Designing a minibinder against a colicin D immunity protein domain

The surface that the binder covers is largely helical and rich in aspartate and glutamate, with loops at its edges. It belongs to a colicin D immunity protein domain-containing protein from Intrasporangiaceae.

Target sequence: MQVYEEMVRDALSELADEDFQRQVWTSLTPSGQSSLEECWERLFDDSGLGAALDGPTEVFGEHPDQCLRELDAALRLVPATASADDVIASDEMGLVRGLAKSTLGHLPD

Starting binder, 85 residues: SEEEYEKLSIEELKELIKELEEQMFELRAEYYEKMRKAGGDPDEQKKIYREYRKKSKALLQTYYPVKPILKRKLKEEEKKNGGNN

Computed backbone of the complex, before any changes:
Amino acid sequence: MQVYEEMVRDALSELADEDFQRQVWTSLTPSGQSSLEECWERLFDDSGLGAALDGPTEVFGEHPDQCLRELDAALRLVPATASADDVIASDEMGLVRGLAKSTLGHLPD
Amino acid sequence: SEEEYEKLSIEELKELIKELEEQMFELRAEYYEKMRKAGGDPDEQKKIYREYRKKSKALLQTYYPVKPILKRKLKEEEKKNGGNN
């Protein structure tokens, strides 16, 4: 199963980066140039990671794979609001940023 | 296919990447325009977003395989040239 590792790393970096989120997710247009929803879909859908994690074979190793599953679960807790500012400020997004940063640190080079 | 991308020259890969980046930009511009015209209708906005995501996914699934191939070929060219670096 094809996993686009650079796309995974780029999406995790975006999820971990509060300054990027404040600059890009809060753009002047309502949809912006990126968003939490689009970043989440790039991480698990477009990259092939979600399908690969459901398979029988480890993707990055037992621990990194579990971190990614926990990150997906944490993303489900983020408030479904229209305001990017409220999302970025939320405690739930703070948890997501921490998990994304930790996950990046555990991916093999 | 990635095998076909491996056969491309550095200049052909640069042109492909430039074209993909232009298509992604134009796709996002079209998306913004459609969302603005939807006037806040949630059902219409959802349809517009889903169509955008389908096209965006296809472009990204070409873009992300091509970039590392170009990076690798540029690195190999620098070694062969023994450039004054």

All structures here are computed, and each outcome is inferred from how a prediction rates the interface, without measurement. Every step makes its swaps in the template, the best design so far.

Initially, the binder's third helix makes most of the contacts. Its Tyr49, Arg50, Tyr52, Arg53 and Lys57 face an acidic patch formed by the target's Glu37, Glu38, Glu41, Asp45 and Asp46. Further along, binder Gln61, Tyr64 and Pro65 meet the target's N-terminal region.

The first step puts arginine in place of both Tyr31 and Tyr32, and glutamate in place of Lys57. Predicted binding is far weaker. The binder shifts pose, with Arg31 pairing with target Glu38 and Asp46 but lying near the like-charged Arg42, and Arg32 pairing with target Glu41. Glu57 loses the lysine's salt bridge to target Asp45, a plausible cost of facing acid with acid.

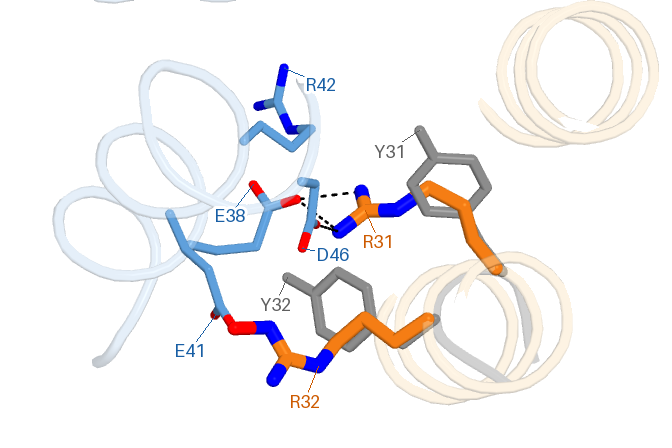
Arginine in place of Tyr31 and Tyr32 near target Glu38, Glu41, Arg42 and Asp46, with the old binder laid onto the new pose, old side chains gray, new ones orange and target residues blue. Dashes in these pictures mark polar contacts in a single prediction; the text goes by what most predictions agree on, which may be fewer bonds.

With proline in place of Glu2, glutamate in place of Tyr32 and threonine in place of Gln61, the design is far inferior by the score. No reliable pose emerges. Tyr32 rests on target Gln33 in the template, while Gln61 lies against target Tyr4 and hydrogen-bonds to the Asp46 backbone, which the shorter threonine may not reach.

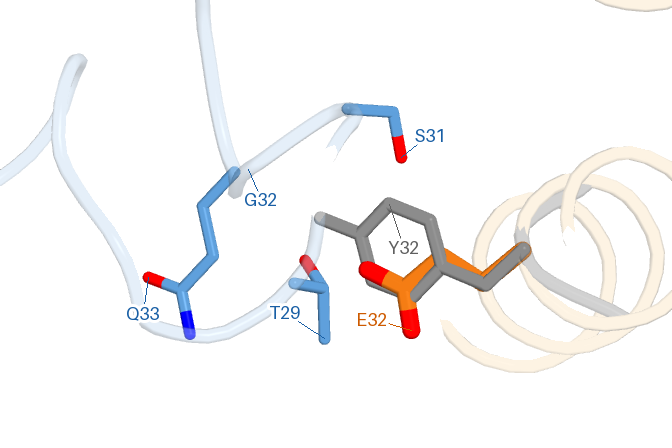
Glutamate in place of Tyr32, overlaid on the template's pose, near target Thr29, Ser31 and Gln33.

Next come histidine in place of both Tyr32 and Lys71, and tryptophan in place of Tyr64. The modelled interface deteriorates sharply, leaving the binder's position uncertain. Tyr64 normally fits against target Glu6, Met7 and Asp10 and hydrogen-bonds to Asp10. Tryptophan is bulkier and lacks the hydroxyl, though the histidines may also contribute.

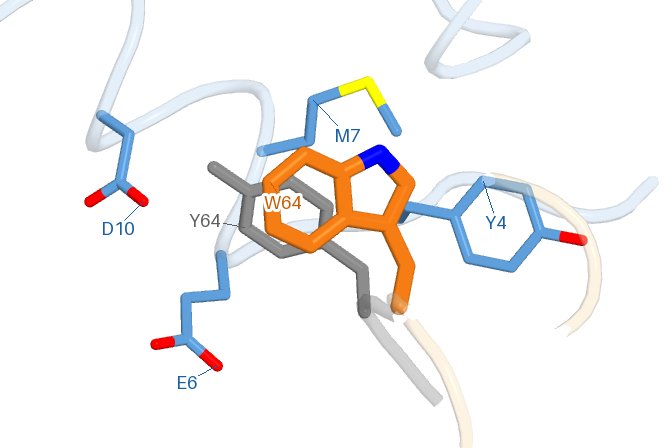
Tryptophan in place of Tyr64, overlaid on the template's pose, near target Glu6, Met7 and Asp10.

Glutamate in place of Gln61, with glutamine in place of Lys67, is predicted to bind much more weakly. Position 67 only grazes target Glu6 either way, but Glu61 loses its hold on target Tyr4 and Asp46. A carboxylate cannot donate a hydrogen bond as an amide can, and both swaps make the binder more negative against an acidic surface.

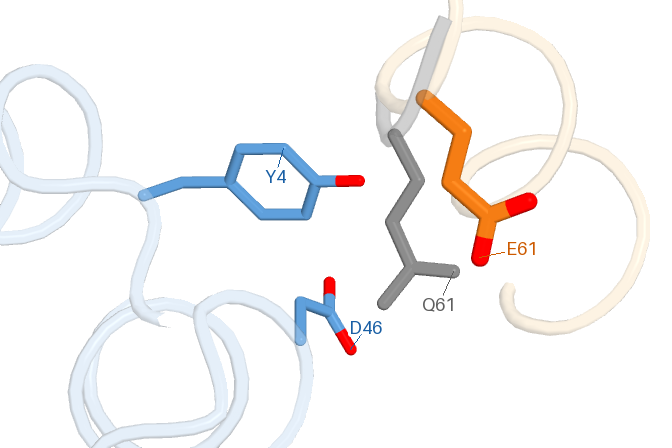
Glutamate in place of Gln61, with target Tyr4 and Asp46.

Isoleucine in place of Tyr32 and glutamate in place of Leu74 give a design that is superior by the score. Where the tyrosine touched target Gln33, Ile32 nestles against the target loop at Leu28, Thr29 and Pro30, and binder Phe25 and Arg28 also settle onto Pro30. Position 74 makes no lasting contact before or after, so nonpolar packing on the loop is the likelier cause. Both swaps enter the template.

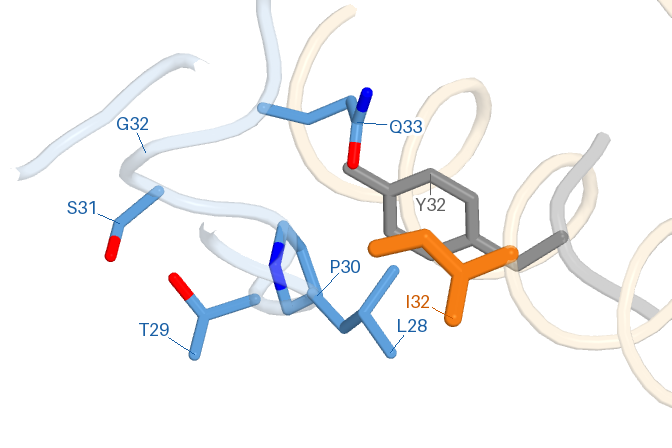
Isoleucine in place of Tyr32, beside the target loop from Leu28 to Gln33.

When the new template receives lysine in place of both Phe25 and Gly83, predicted binding is weaker. The phenyl ring covers target Pro30 and Ser31, whereas Lys25 merely brushes Ser31, and Ile32 slips off Pro30 too. Lys83 stays clear of the target. New salt bridges, from binder Arg28 to Glu38 and binder Lys67 to Asp10, apparently fail to compensate.

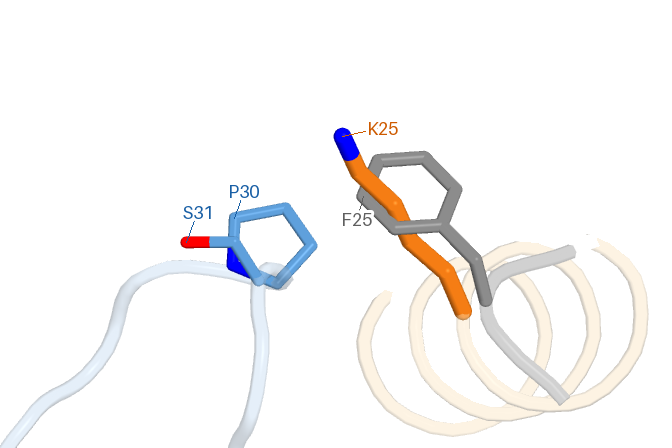
Lysine in place of Phe25, with target Pro30 and Ser31.

Lysine in place of both Phe25 and Tyr49, with alanine in place of Lys34, makes the modelled interface deteriorate severely. The binder cannot be placed reliably. Lys34 has no regular partner, but the other swaps remove both the ring on the target loop and a tyrosine that lies on target Glu37 and Glu41, hydrogen-bonding to Glu41 and the Glu38 backbone.

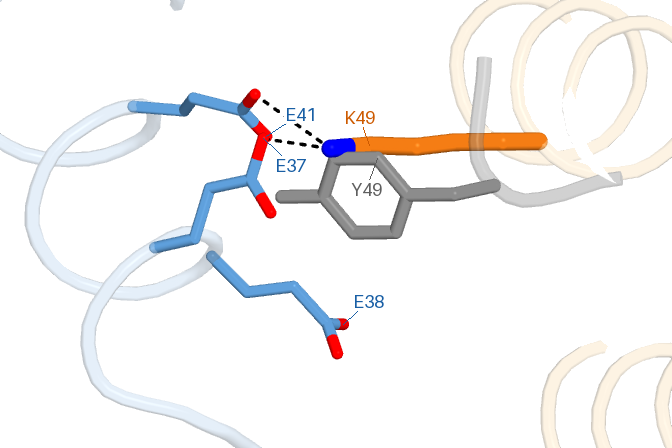
Lysine in place of Tyr49, with target Glu37, Glu38 and Glu41.

Another step pairs lysine in place of Tyr49 with alanine in place of Val66, and the result is far inferior by the score. Lys49 forms salt bridges with target Glu37 and Glu41, but the tyrosine's packing and backbone hydrogen bond vanish, and the second helix loses some of its loop contacts. Position 66 is off the interface. Complementary charge seems a poor substitute for this ring.

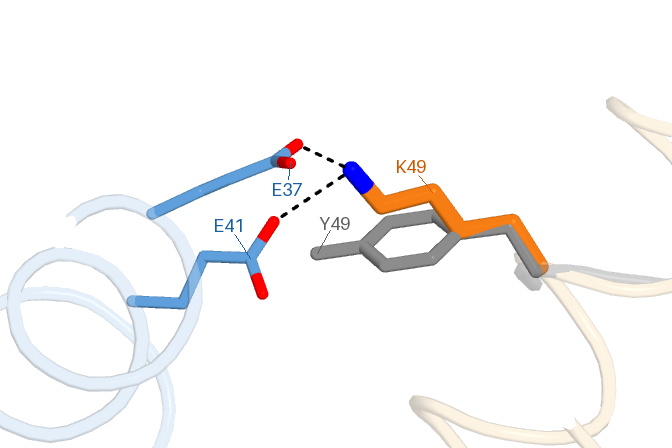
Lysine in place of Tyr49 near target Glu37 and Glu41, with the old binder laid onto the new pose.

With leucine in place of Arg28 and tryptophan in place of Tyr64, predicted binding is much weaker. There is no trustworthy pose to inspect. One swap alters a side chain resting on target Pro30 and the other removes the hydroxyl beside target Asp10, so their effects cannot be separated.

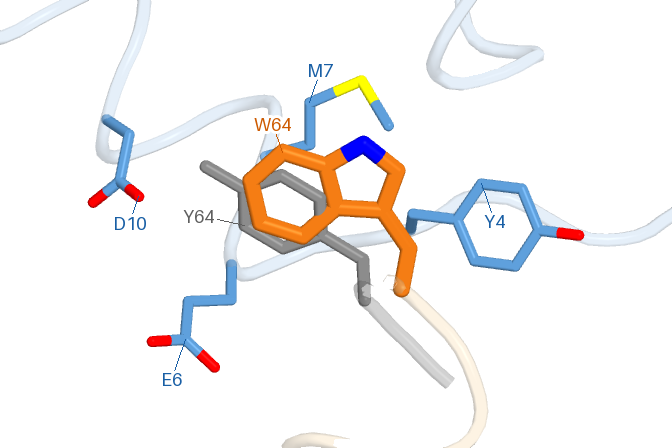
Tryptophan in place of Tyr64, overlaid on the template's pose, near target Tyr4, Glu6, Met7 and Asp10.

Asparagine in place of Arg28 and methionine in place of Arg53 yield a binder predicted to bind far more weakly. Its placement is unresolved. In the template, Arg53 lies along target Glu38 and forms salt bridges with Glu41 and Asp46. Methionine offers a long side chain without that charge, while Asn28 may be too short to cover target Pro30.

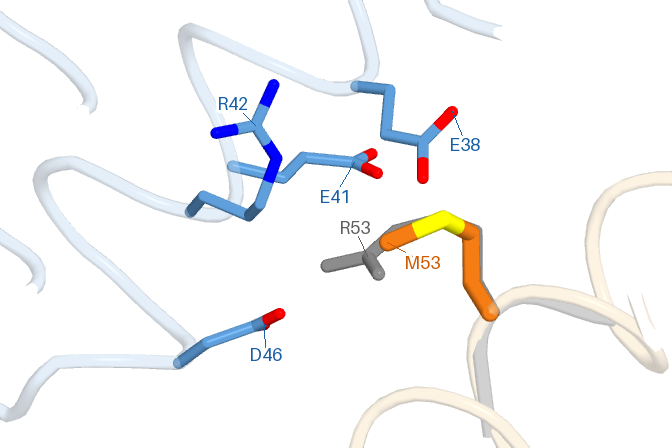
Methionine in place of Arg53, overlaid on the template's pose, near target Glu38, Glu41 and Asp46.

Given glutamine in place of both Arg53 and Tyr64, the modelled interface deteriorates greatly. No dependable pose remains. Glutamine can hydrogen-bond, but it supplies neither arginine's charge at the acidic patch nor tyrosine's flat face against target Met7.

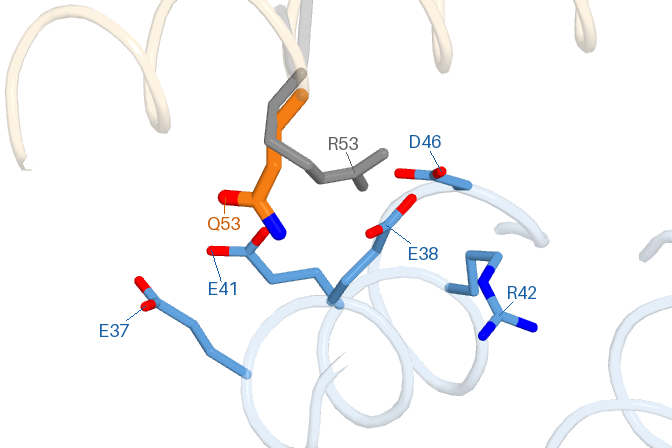
Glutamine in place of Arg53, overlaid on the template's pose, near target Glu38, Glu41 and Asp46.

The following step has methionine in place of Ser56, asparagine in place of Tyr64 and alanine in place of Pro68. It is far inferior by the score, with an uncertain pose. Ser56 and Pro68 only skim target Glu38 and Glu6 respectively, making the lost tyrosine the main suspect, although the larger methionine could cause crowding.

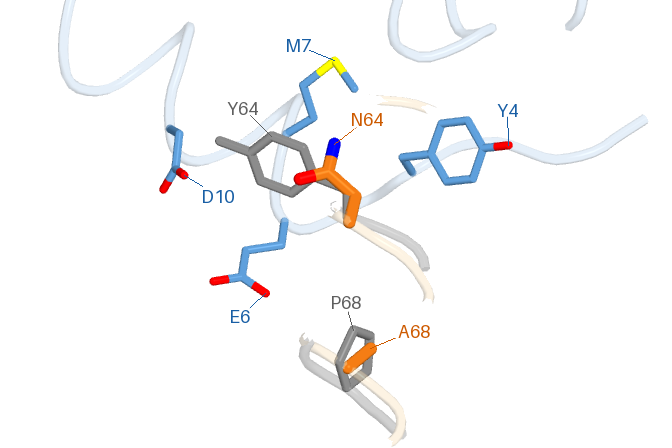
Asparagine in place of Tyr64 and alanine in place of Pro68, overlaid on the template's pose, near target Glu6, Met7 and Asp10.

Threonine in place of Phe25, together with glutamine in place of Ala29, is predicted to bind more weakly. Gln29 keeps the alanine's contact with target Pro30, but Thr25 falls away from the loop. Binder Tyr31 also leaves target Gln33, and Ile32 leaves target Thr29. As with lysine at position 25, losing the ring appears to loosen neighbouring contacts.

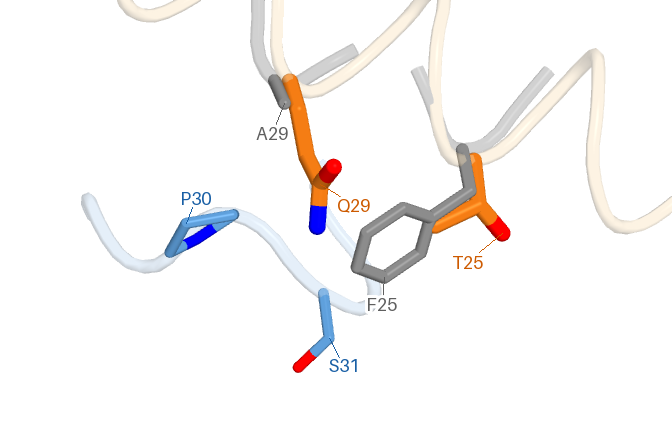
Threonine in place of Phe25 and glutamine in place of Ala29, with target Pro30 and Ser31.

Predicted binding is far weaker with lysine in place of Tyr52, tyrosine in place of Arg53 and valine in place of Tyr64. The model finds no convincing arrangement. The swaps disturb Tyr52's packing and hydrogen bond with target Glu38, Arg53's salt bridges and Tyr64's link to target Asp10, and any of these could matter.

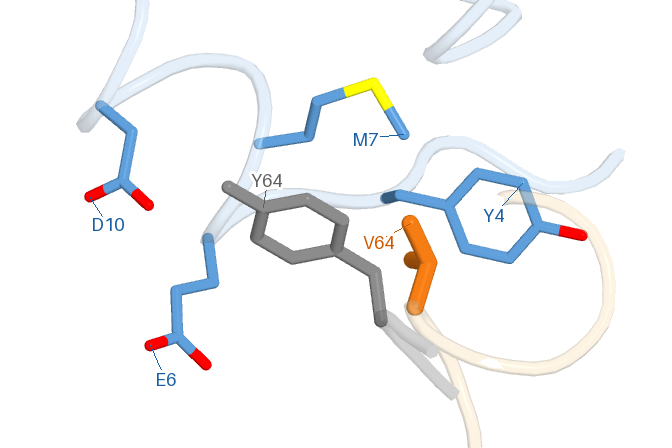
Valine in place of Tyr64, overlaid on the template's pose, near target Glu6, Met7 and Asp10.

With histidine in place of Glu2, methionine in place of Ala29 and valine in place of Tyr64, the modelled interface deteriorates drastically. The pose is again undetermined. Glu2 hydrogen-bonds to target Gln2 in the template, and Ala29 sits against target Pro30. Valine can reproduce neither the reach nor the hydrogen bond of Tyr64.

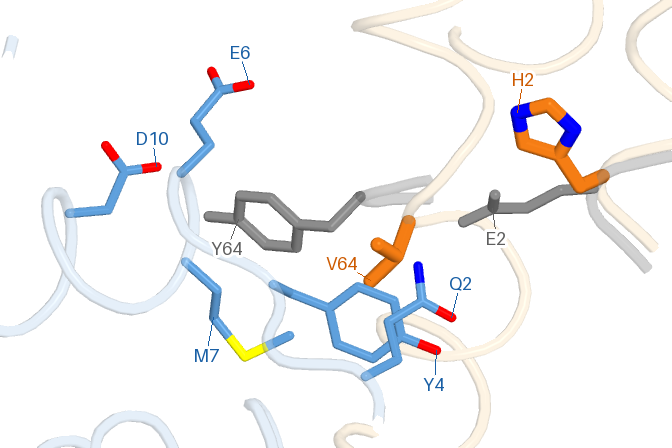
Valine in place of Tyr64 and histidine in place of Glu2, overlaid on the template's pose, near target Gln2, Glu6, Met7 and Asp10.

Glutamine in place of Met24, lysine in place of Arg36 and glutamate in place of Pro68 produce a design predicted to bind more tightly. Positions 24 and 36 make no persistent contact before or after, and Glu68 gives up the proline's faint touch on target Glu6. The contacts do not explain the gain. All three swaps are carried forward.

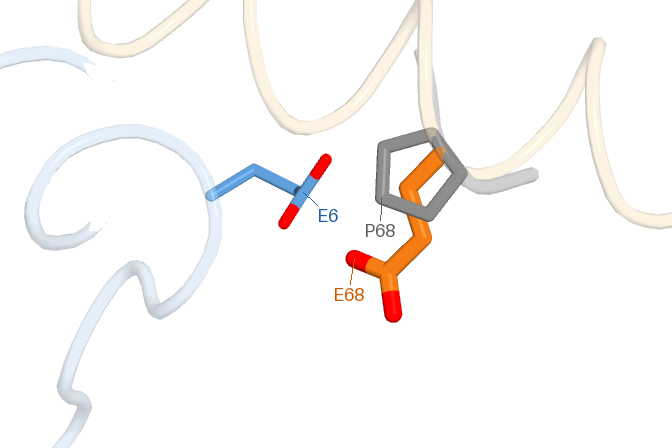
Glutamate in place of Pro68, with target Glu6.

This design, carrying Gln24, Ile32, Lys36, Glu68 and Glu74, is the best overall. It is far superior to the start by the score, and its interface is predicted with confidence.

Final binder: SEEEYEKLSIEELKELIKELEEQQFELRAEYIEKMKKAGGDPDEQKKIYREYRKKSKALLQTYYPVKEILKRKEKEEEKKNGGNN

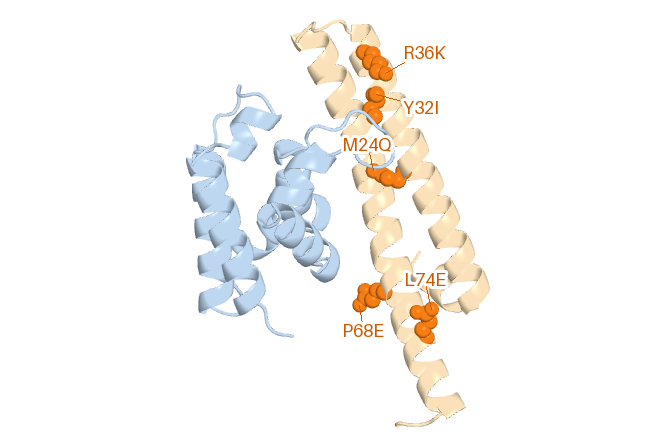
The final complex, with the target pale blue, the binder pale orange and side chains that differ from the start as orange spheres.

The predictions favor a binder that holds three parts of this target, although no swap is tested alone. The target loop around Pro30 suits nonpolar packing from an aromatic ring at binder position 25 and isoleucine at 32, supported by Arg28, Ala29 and Tyr31. The acidic patch suits tyrosines at binder positions 49 and 52, beside positive charges at 53 and 57. The N-terminal region suits glutamine at binder position 61 and tyrosine at 64, where every replacement comes with a loss of reliable pose. The predictions disfavor acids at 57 and 61, neutral residues at 53, and trading the rings at 25 or 49 for polar or charged side chains, even when new salt bridges appear.